The binder covers a largely helical surface of a DRTGG domain-containing protein from the Terrabacteria group, where methionine, leucine and isoleucine side chains form a nonpolar patch among charged and polar residues.

Target sequence: MKLHEIIEKYNCRVYTKELLVNKDIHFAFCSDLMSDALIIMNSVKDERILDHAILITGLATQQSIRTAEMLDVNVVLLVRGKIPSDKVVQLALESEIILLATDYTMFNTSGMMYADGIKGIKYDIQW

The starting design is a 70-residue minibinder: MNMSPAEKKKLYHRIGKQLRKQILAEVMKKPRTQEMKKILDKILELGDLIPDPKELIAKQEEILENLKNN

Predicted complex (target, then binder):
């Protein structure tokens, strides 16, 4: 699914327009706990999967941007109508993160993306 | 060579990013415990707690060194 299709279909606002490119997105991960995102997404052995991944979260803080940066995931989608502060937007620009937001909830956003053919991140993690 | 303030900011951002990625790599080598998850939570929060970029880099370097020695 192309990023411009995601923006149109899920009614996304674009906060880092300067970085916007129409890249392919094939994978998504959803979490409000960024340490879990780091552990689970970093467990993927094929880095090309993360190049086509979107991180979906309700956490509109610098932590989400730093998480995406550490994973080399450059698309973050905020859910539940979260509005990132100017400081968070500026950090996203500096980190080369395409920062999007939608009013849809995490489950509805993820459900629509799954129905449109976007896949979850596979992992084999033992606690 | 003298760097502009903007070039210094970009350099410190790059160094901080690389240190956080190295910390993640070290954490992933260890048993998956709550202690390791707390280290990841800490490095994500440090940017809000330490406004001086040189001090932030130094703190992240300390965390990385401790992980490598344990």
């Amino acid at each position: 699914m192309k990023l411009h299709e995601i923006i149109e279909k899920y009614n996304c606002r674009v906060y880092t327009k300067e970085l916007l490119v129409n890249k392919d997105i094939h994978f998504a991960f959803c979490s409000d706990l960024m340490s879990d995102a780091l552990i689970i997404m970093n467990s993927v052995k094929d880095e090309r999967i993360l190049d086509h991944a979107i991180l979906i979260t309700g956490l509109a803080t610098q932590q989400s941007i730093r998480t995406a940066e550490m994973l080399d995931v450059n698309v973050v989608l905020l859910v539940r109508g979260k509005i990132p502060s100017d400081k968070v937007v500026q950090l996203a620009l500096e980190s080369e993160i395409i920062l999007l937001a939608t009013d849809y909830t995490m489950f509805n956003t993820s459900g629509m993306m799954y129905a449109d053919g976007i896949k979850g991140i596979k992992y084999d993690i033992q606690w | 060579m003298n760097m502009s303030p903007a070039e210094k900011k970009k350099l410190y951002h790059r160094i901080g990013k690389q240190l956080r990625k190295q910390i993640l790599a070290e954490v992933m080598k260890k048993p998956r415990t709550q202690e390791m998850k707390k280290i990841l939570d800490k490095i994500l929060e440090l940017g809000d707690l330490i406004p001086d970029p040189k001090e932030l880099i130094a703190k992240q370097e300390e965390i990385l060194e401790n992980l490598k020695n344990n």

Binder helices 1 and 2 lie against target M34, L38, I39 and M70, and form salt bridges with target D36, E69, D72 and E94. Every structure and effect on binding described here is computed, not measured. Each variant is made from the parent, the best design so far. Residues belong to the binder unless marked as the target's.

## Variant 1: K17H

Q: K17, in helix 1, rests against target E69. Does K17H cost anything in predicted binding?

A: Yes, predicted binding drops, and the parent stays. Histidine still touches target E69, but contacts elsewhere disappear, including K21 with target M70 and the backbone hydrogen bond between L44 and target R66. The rigid ring may nudge the binder out of position.

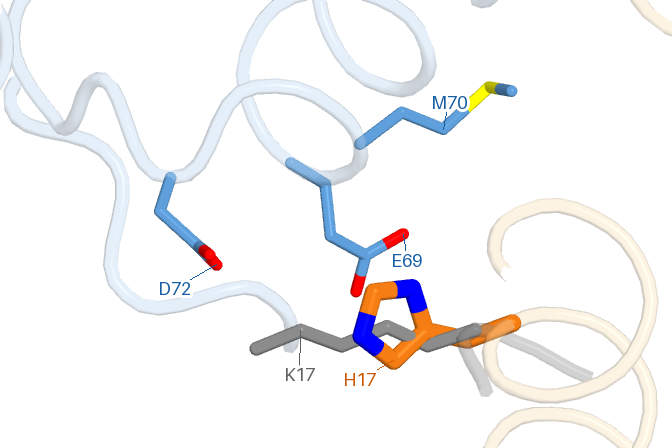
K17H beside target E69, M70 and D72, with the old side chain gray, the new one orange and target residues blue. These views use one predicted model apiece and draw its polar contacts as dashes; the discussion ignores those that don't recur across predictions.

## Variant 2: R20E

Q: R20, in helix 1, forms a salt bridge with target E69 and touches target M70 and the like-charged target R66. With R20E as the only difference, does predicted binding remain the same?

A: No, it decreases sharply, and the change is dropped. No reliable bound arrangement emerges. Glutamate might suit target R66, but repulsion from target E69 probably outweighs that.

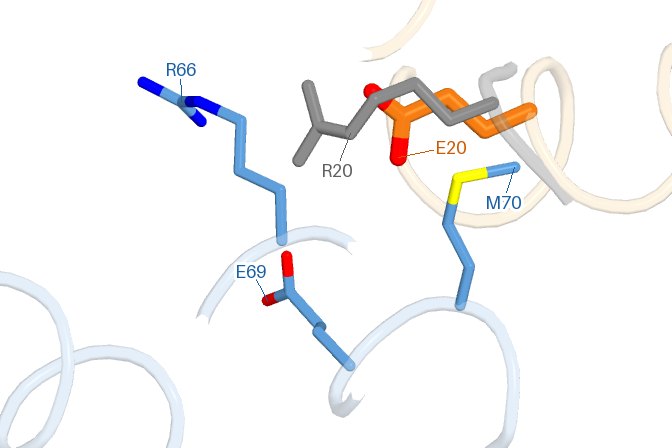
R20E with target R66, E69 and M70.

## Variant 3: K21E, M28Q, I43D, D48T

Q: In helix 1, K21 pairs with target D72 and touches target M70, while M28 meets target I39. In helix 2, I43 lies against target M70, and D48 grazes target Q62 and R66. After K21E, M28Q, I43D and D48T, does predicted binding go down?

A: Yes, it falls steeply, so the parent stands. The binder can no longer be placed with confidence. An acid facing target D72 and polar groups on the nonpolar patch are plausible causes, though their effects cannot be separated.

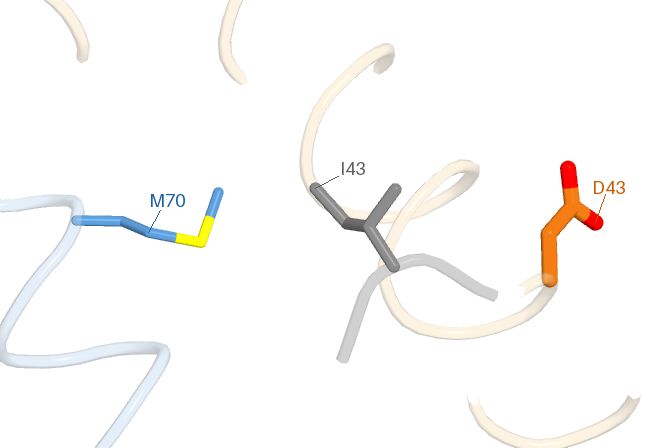
I43D near target M70, with the variant laid onto the parent's pose.

## Variant 4: K17T

Q: K17T replaces the helix 1 lysine that leans on target E69 with a short, hydroxyl-bearing residue. Should this be considered a downgrade?

A: No, it is a large predicted upgrade and becomes the parent. T17 keeps the contact with target E69 and adds a hydrogen bond to it. L44 now reaches target T67, while H13 leaves target S95 and I43 leaves target M70. A compact donor seems to suit this carboxylate, since neither lysine nor histidine makes that bond.

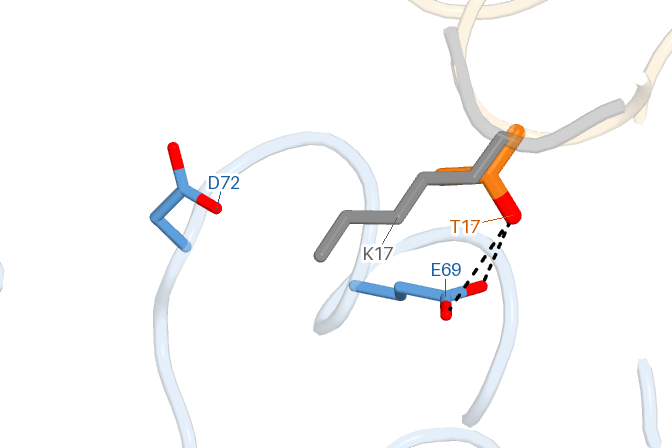
K17T with target E69 and D72.

## Variant 5: E45T, L49I

Q: In helix 2, E45 only brushes target Q63, and L49 has no lasting target contact. Do E45T and L49I cost any binding?

A: No, predicted binding roughly holds, and the parent is retained. T45 settles against target Q63, while I49 stays off the interface. This extra peripheral contact appears to be worth little.

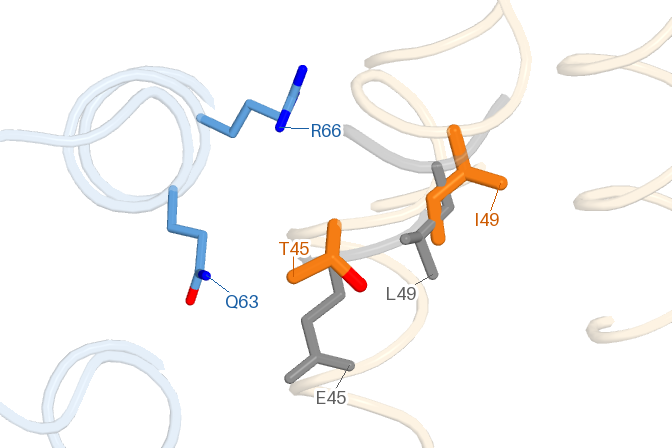
E45T and L49I with target Q63 and R66.

## Variant 6: L44H

Q: L44, in helix 2, nestles among target M34, L38, Q63, R66 and T67, with a backbone hydrogen bond to target R66. If L44H is the only difference, is predicted binding unchanged?

A: No, it decreases greatly, and leucine stays. Histidine touches target M34 and Q63 and hydrogen bonds to target T67, but loses target L38 and R66. A polar bond apparently cannot replace leucine's close nonpolar fit.

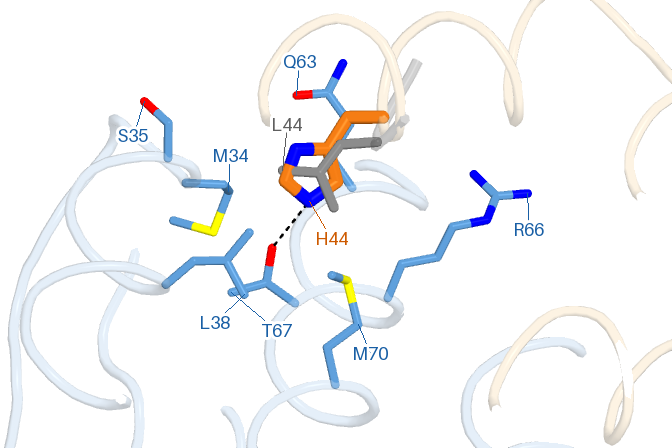
L44H among target M34, S35, L38, Q63, R66, T67 and M70.

## Variant 7: M1S, G47P

Q: M1, in the opening loop, makes no regular target contact, and G47, in helix 2, has a backbone hydrogen bond to target R66. After M1S and G47P, does predicted binding go down?

A: No, it goes up, and both changes are carried forward. S1 remains free, and P47 presses against target R66. R20 moves away from that arginine and gives up its salt bridge with target E69. Proline packing and reduced repulsion may explain the gain, although neither change is tested alone.

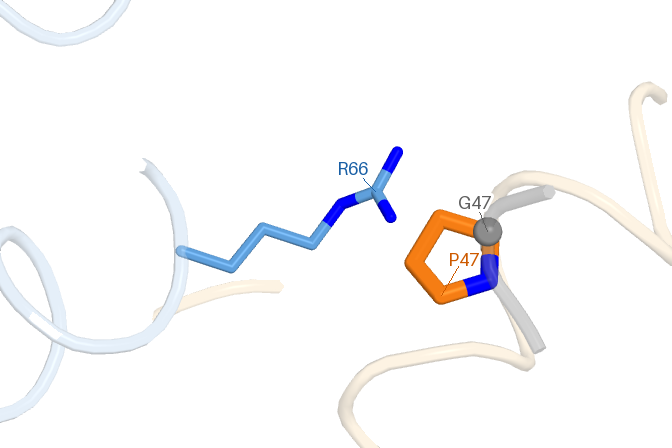
G47P with target R66.

## Variant 8: S4T, Q18N, K38D, A58K

Q: S4 in the opening loop, Q18 in helix 1, K38 in helix 2 and A58 in helix 3 all lack stable target contacts. Is the combination of S4T, Q18N, K38D and A58K a downgrade?

A: No, it is predicted to be essentially a lateral move, and it is not kept. The new residues do not engage the target either, which probably explains why even a charge reversal is tolerated.

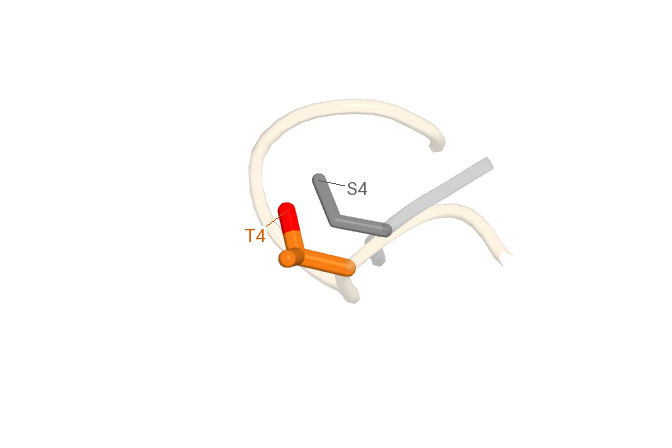
S4T, with no target residue close enough to draw.

## Variant 9: K21R

Q: K21, in helix 1, lies on target M70 and forms a salt bridge with target D72. Does K21R cost anything?

A: No, predicted binding is about level, and the parent stays. Arginine preserves both interactions and adds hydrogen bonds to the backbone of target E69 and M70, while R20 returns close to target R66. Either long, positive side chain seems to supply what position 21 needs.

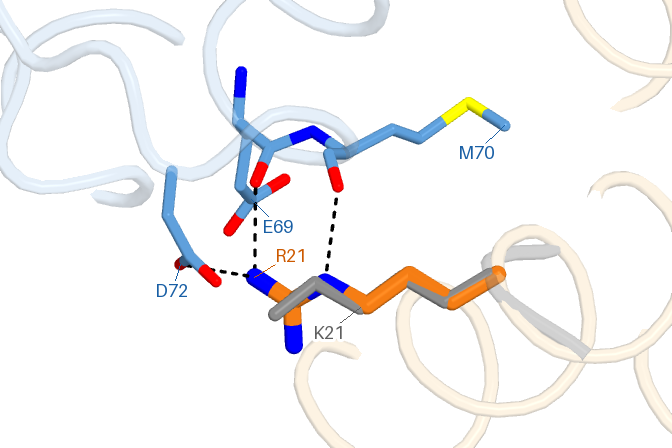
K21R with target E69, M70 and D72.

## Variant 10: L44S

Q: L44S puts a small polar residue where the helix 2 leucine meets target M34, L38, Q63, R66 and T67. With only this difference, does predicted binding remain the same?

A: No, it decreases heavily, and the change is discarded. Serine contacts only target Q63, to which it hydrogen bonds, and L24 loses target M70. As with histidine, the likely problem is the loss of nonpolar packing.

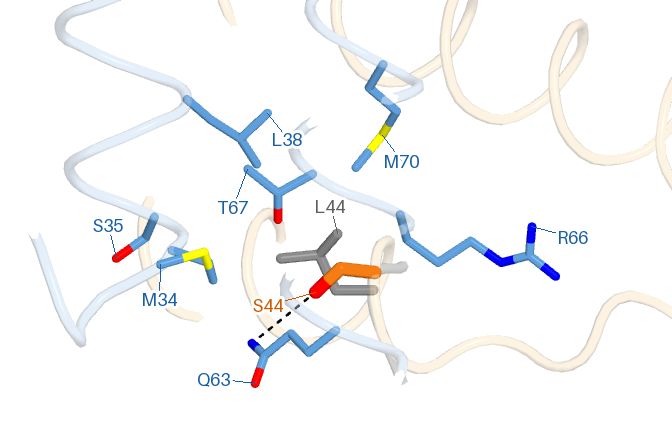
L44S among target M34, S35, L38, Q63, R66, T67 and M70.

## Variant 11: E45V

Q: E45, in helix 2, just reaches target Q63. Does predicted binding go down after E45V?

A: No, it stays about level, leaving the parent in place. Valine rests on target Q63, while H13 loses its packing against target E69 and R20 nears target R66. Together with the threonine result, this suggests that position 45 is permissive.

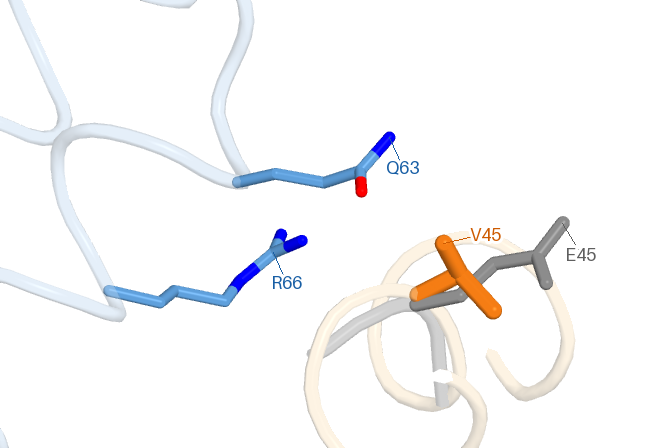
E45V with target Q63 and R66.

## Variant 12: R20F, L24K, L40A, E45H

Q: In helix 1, R20 touches target M70, and L24 meets target L38, N42 and M70. In helix 2, L40 covers target S35, L38 and I39, and E45 skims target Q63. Do R20F, L24K, L40A and E45H amount to a downgrade?

A: Yes, a severe one is predicted, and none is kept. There is no dependable pose from which to read contacts. L24K would bring charge onto the nonpolar patch and L40A would cover less of it, making both suspects, but neither is isolated.

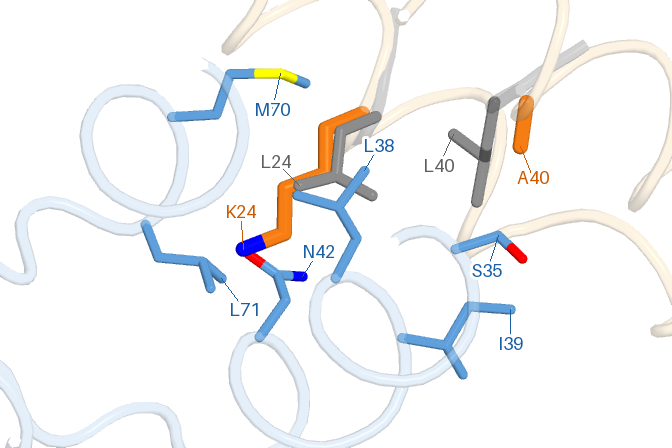
L24K and L40A with target S35, L38, I39, N42, M70 and L71, the variant laid onto the parent's pose.

## Variant 13: K8I, G16A, R32I, K42E

Q: Loop residue R32 leans on target I39, whereas K8 and G16 in helix 1 and K42 in helix 2 have no persistent target contact. Do K8I, G16A, R32I and K42E cost any binding?

A: Yes, predicted binding weakens, and the parent stands. I32 only grazes target I39, and the other three remain off the interface. Packing of H13 with target E69 and L44 with target T67 is lost, and R20 approaches target R66. The binder may sit differently, but the responsible change is unclear.

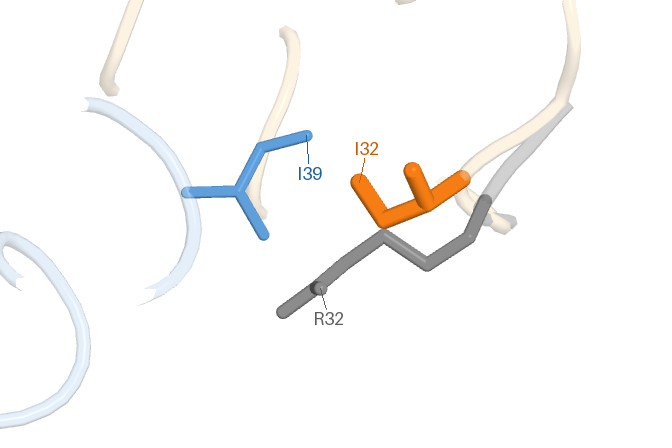
R32I beside target I39.

## Variant 14: R14K, R32I, K38D, N66D

Q: R32 touches target I39 from its loop, while R14, K38 and N66, in helices 1, 2 and 3 respectively, have no regular target partner. With R14K, R32I, K38D and N66D, does predicted binding remain the same?

A: No, it increases, and this variant becomes the parent. Only I32 among the new residues contacts the target, resting on its I39. D41 loses a hydrogen bond to target S35, and R20 nears target R66. These contacts do not explain the gain, and R32I also appears in the preceding, poorer variant, so it cannot be credited alone.

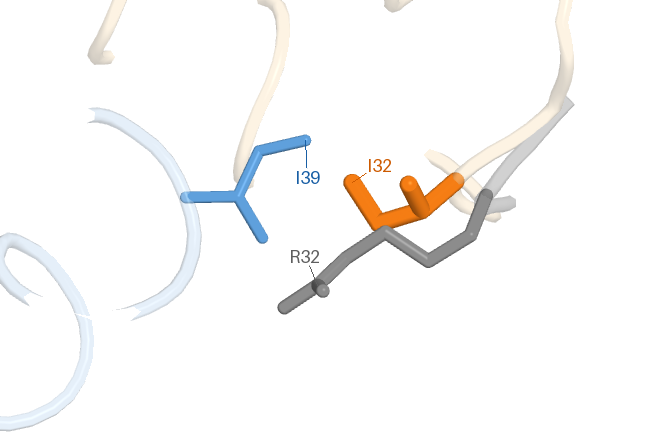
R32I with target I39.

## Variant 15: D41N, L44H

Q: In helix 2, D41 now only brushes target S35, while L44 sits among target M34, L38, Q63, R66 and T67. After D41N and L44H, does predicted binding go down?

A: Yes, by a wide margin, and both changes are dropped. N41 still skims target S35. H44 retains target M34, L38 and Q63 and the backbone bond to target R66, and hydrogen bonds to target T67, but no longer packs against those last two. Histidine is the likelier cause, given its earlier result alone.

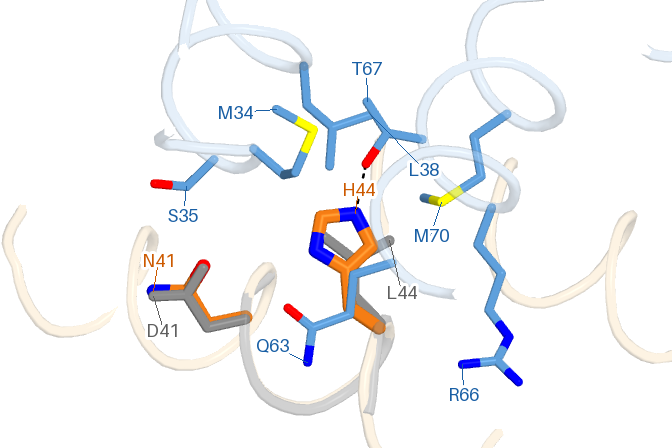
L44H and D41N with target M34, S35, L38, Q63, R66, T67 and M70.

## Variant 16: T17H, L40Y

Q: T17, in helix 1, hydrogen bonds to target E69, and L40, in helix 2, lies on target S35, L38 and I39. Should T17H with L40Y count as a downgrade?

A: Yes, it is a large predicted downgrade, so the parent stays. H17 touches target E69 without the hydrogen bond. Y40 leaves target I39, reaches target M34, A37 and M70, and bonds to target T67, while L24 loses target L38. Both the missing threonine bond and crowding by tyrosine may contribute.

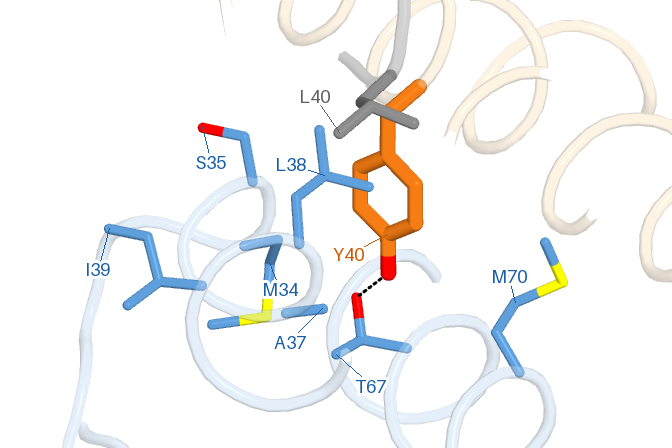
L40Y among target M34, S35, A37, L38, I39, T67 and M70.

## Variant 17: A6K

Q: A6, early in helix 1, has no sustained target contact. Does A6K cost anything?

A: No, predicted binding holds about steady, and the parent is retained. Lysine finds no target partner either, so its charge probably matters little here.

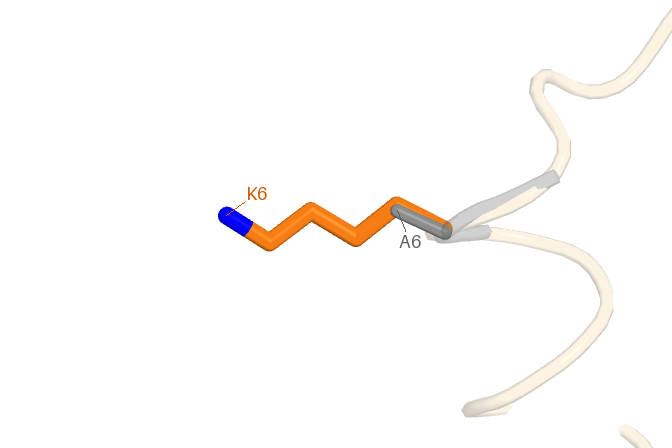
A6K, with no target residue near enough to show.

## The best design and what the target favors

Variant 14 is the best overall, with far better predicted binding than the start and a confidently modelled interface. It carries M1S, R14K, K17T, R32I, K38D, G47P and N66D.

Final sequence: SNMSPAEKKKLYHKIGTQLRKQILAEVMKKPITQEMKDILDKILELPDLIPDPKELIAKQEEILEDLKNN

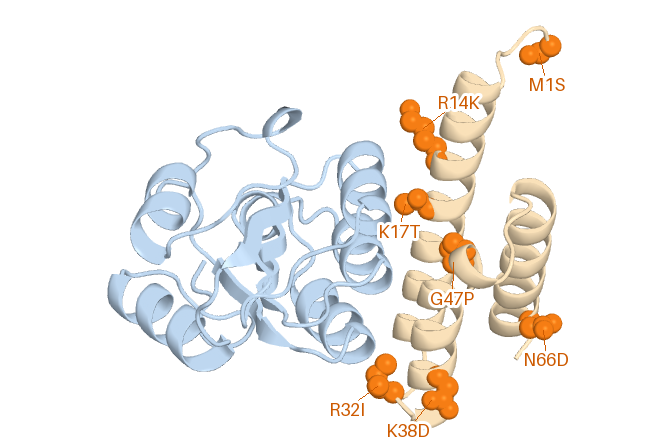
The final complex, with the target pale blue, the binder pale orange and side chains that differ from the start as orange spheres.

The predictions favor a nonpolar center, with L24, L40 and L44 covering target M34, L38, I39 and M70, supported by M28 and I32 on target I39. The evidence is strongest for leucine at position 44, since the others are changed only in combinations.

Around that center, they favor a small hydrogen bond donor, threonine, at position 17 facing target E69, and lysine or arginine at position 21 facing target D72. In the best design, H13 also bonds to target E69, P47 rests on target R66, and K9, K37 and D48 form salt bridges with target E94, D36 and R66 respectively, although none is tested alone. Position 45 and several positions off the interface appear tolerant.

The predictions argue against histidine or serine at position 44, histidine at 17 and glutamate at 20. Less directly, they disfavor charge at 24 or 43, an acid at 21, and a much smaller or larger residue at 40. At the center of this site, added hydrogen bonds do not appear to make up for lost nonpolar fit.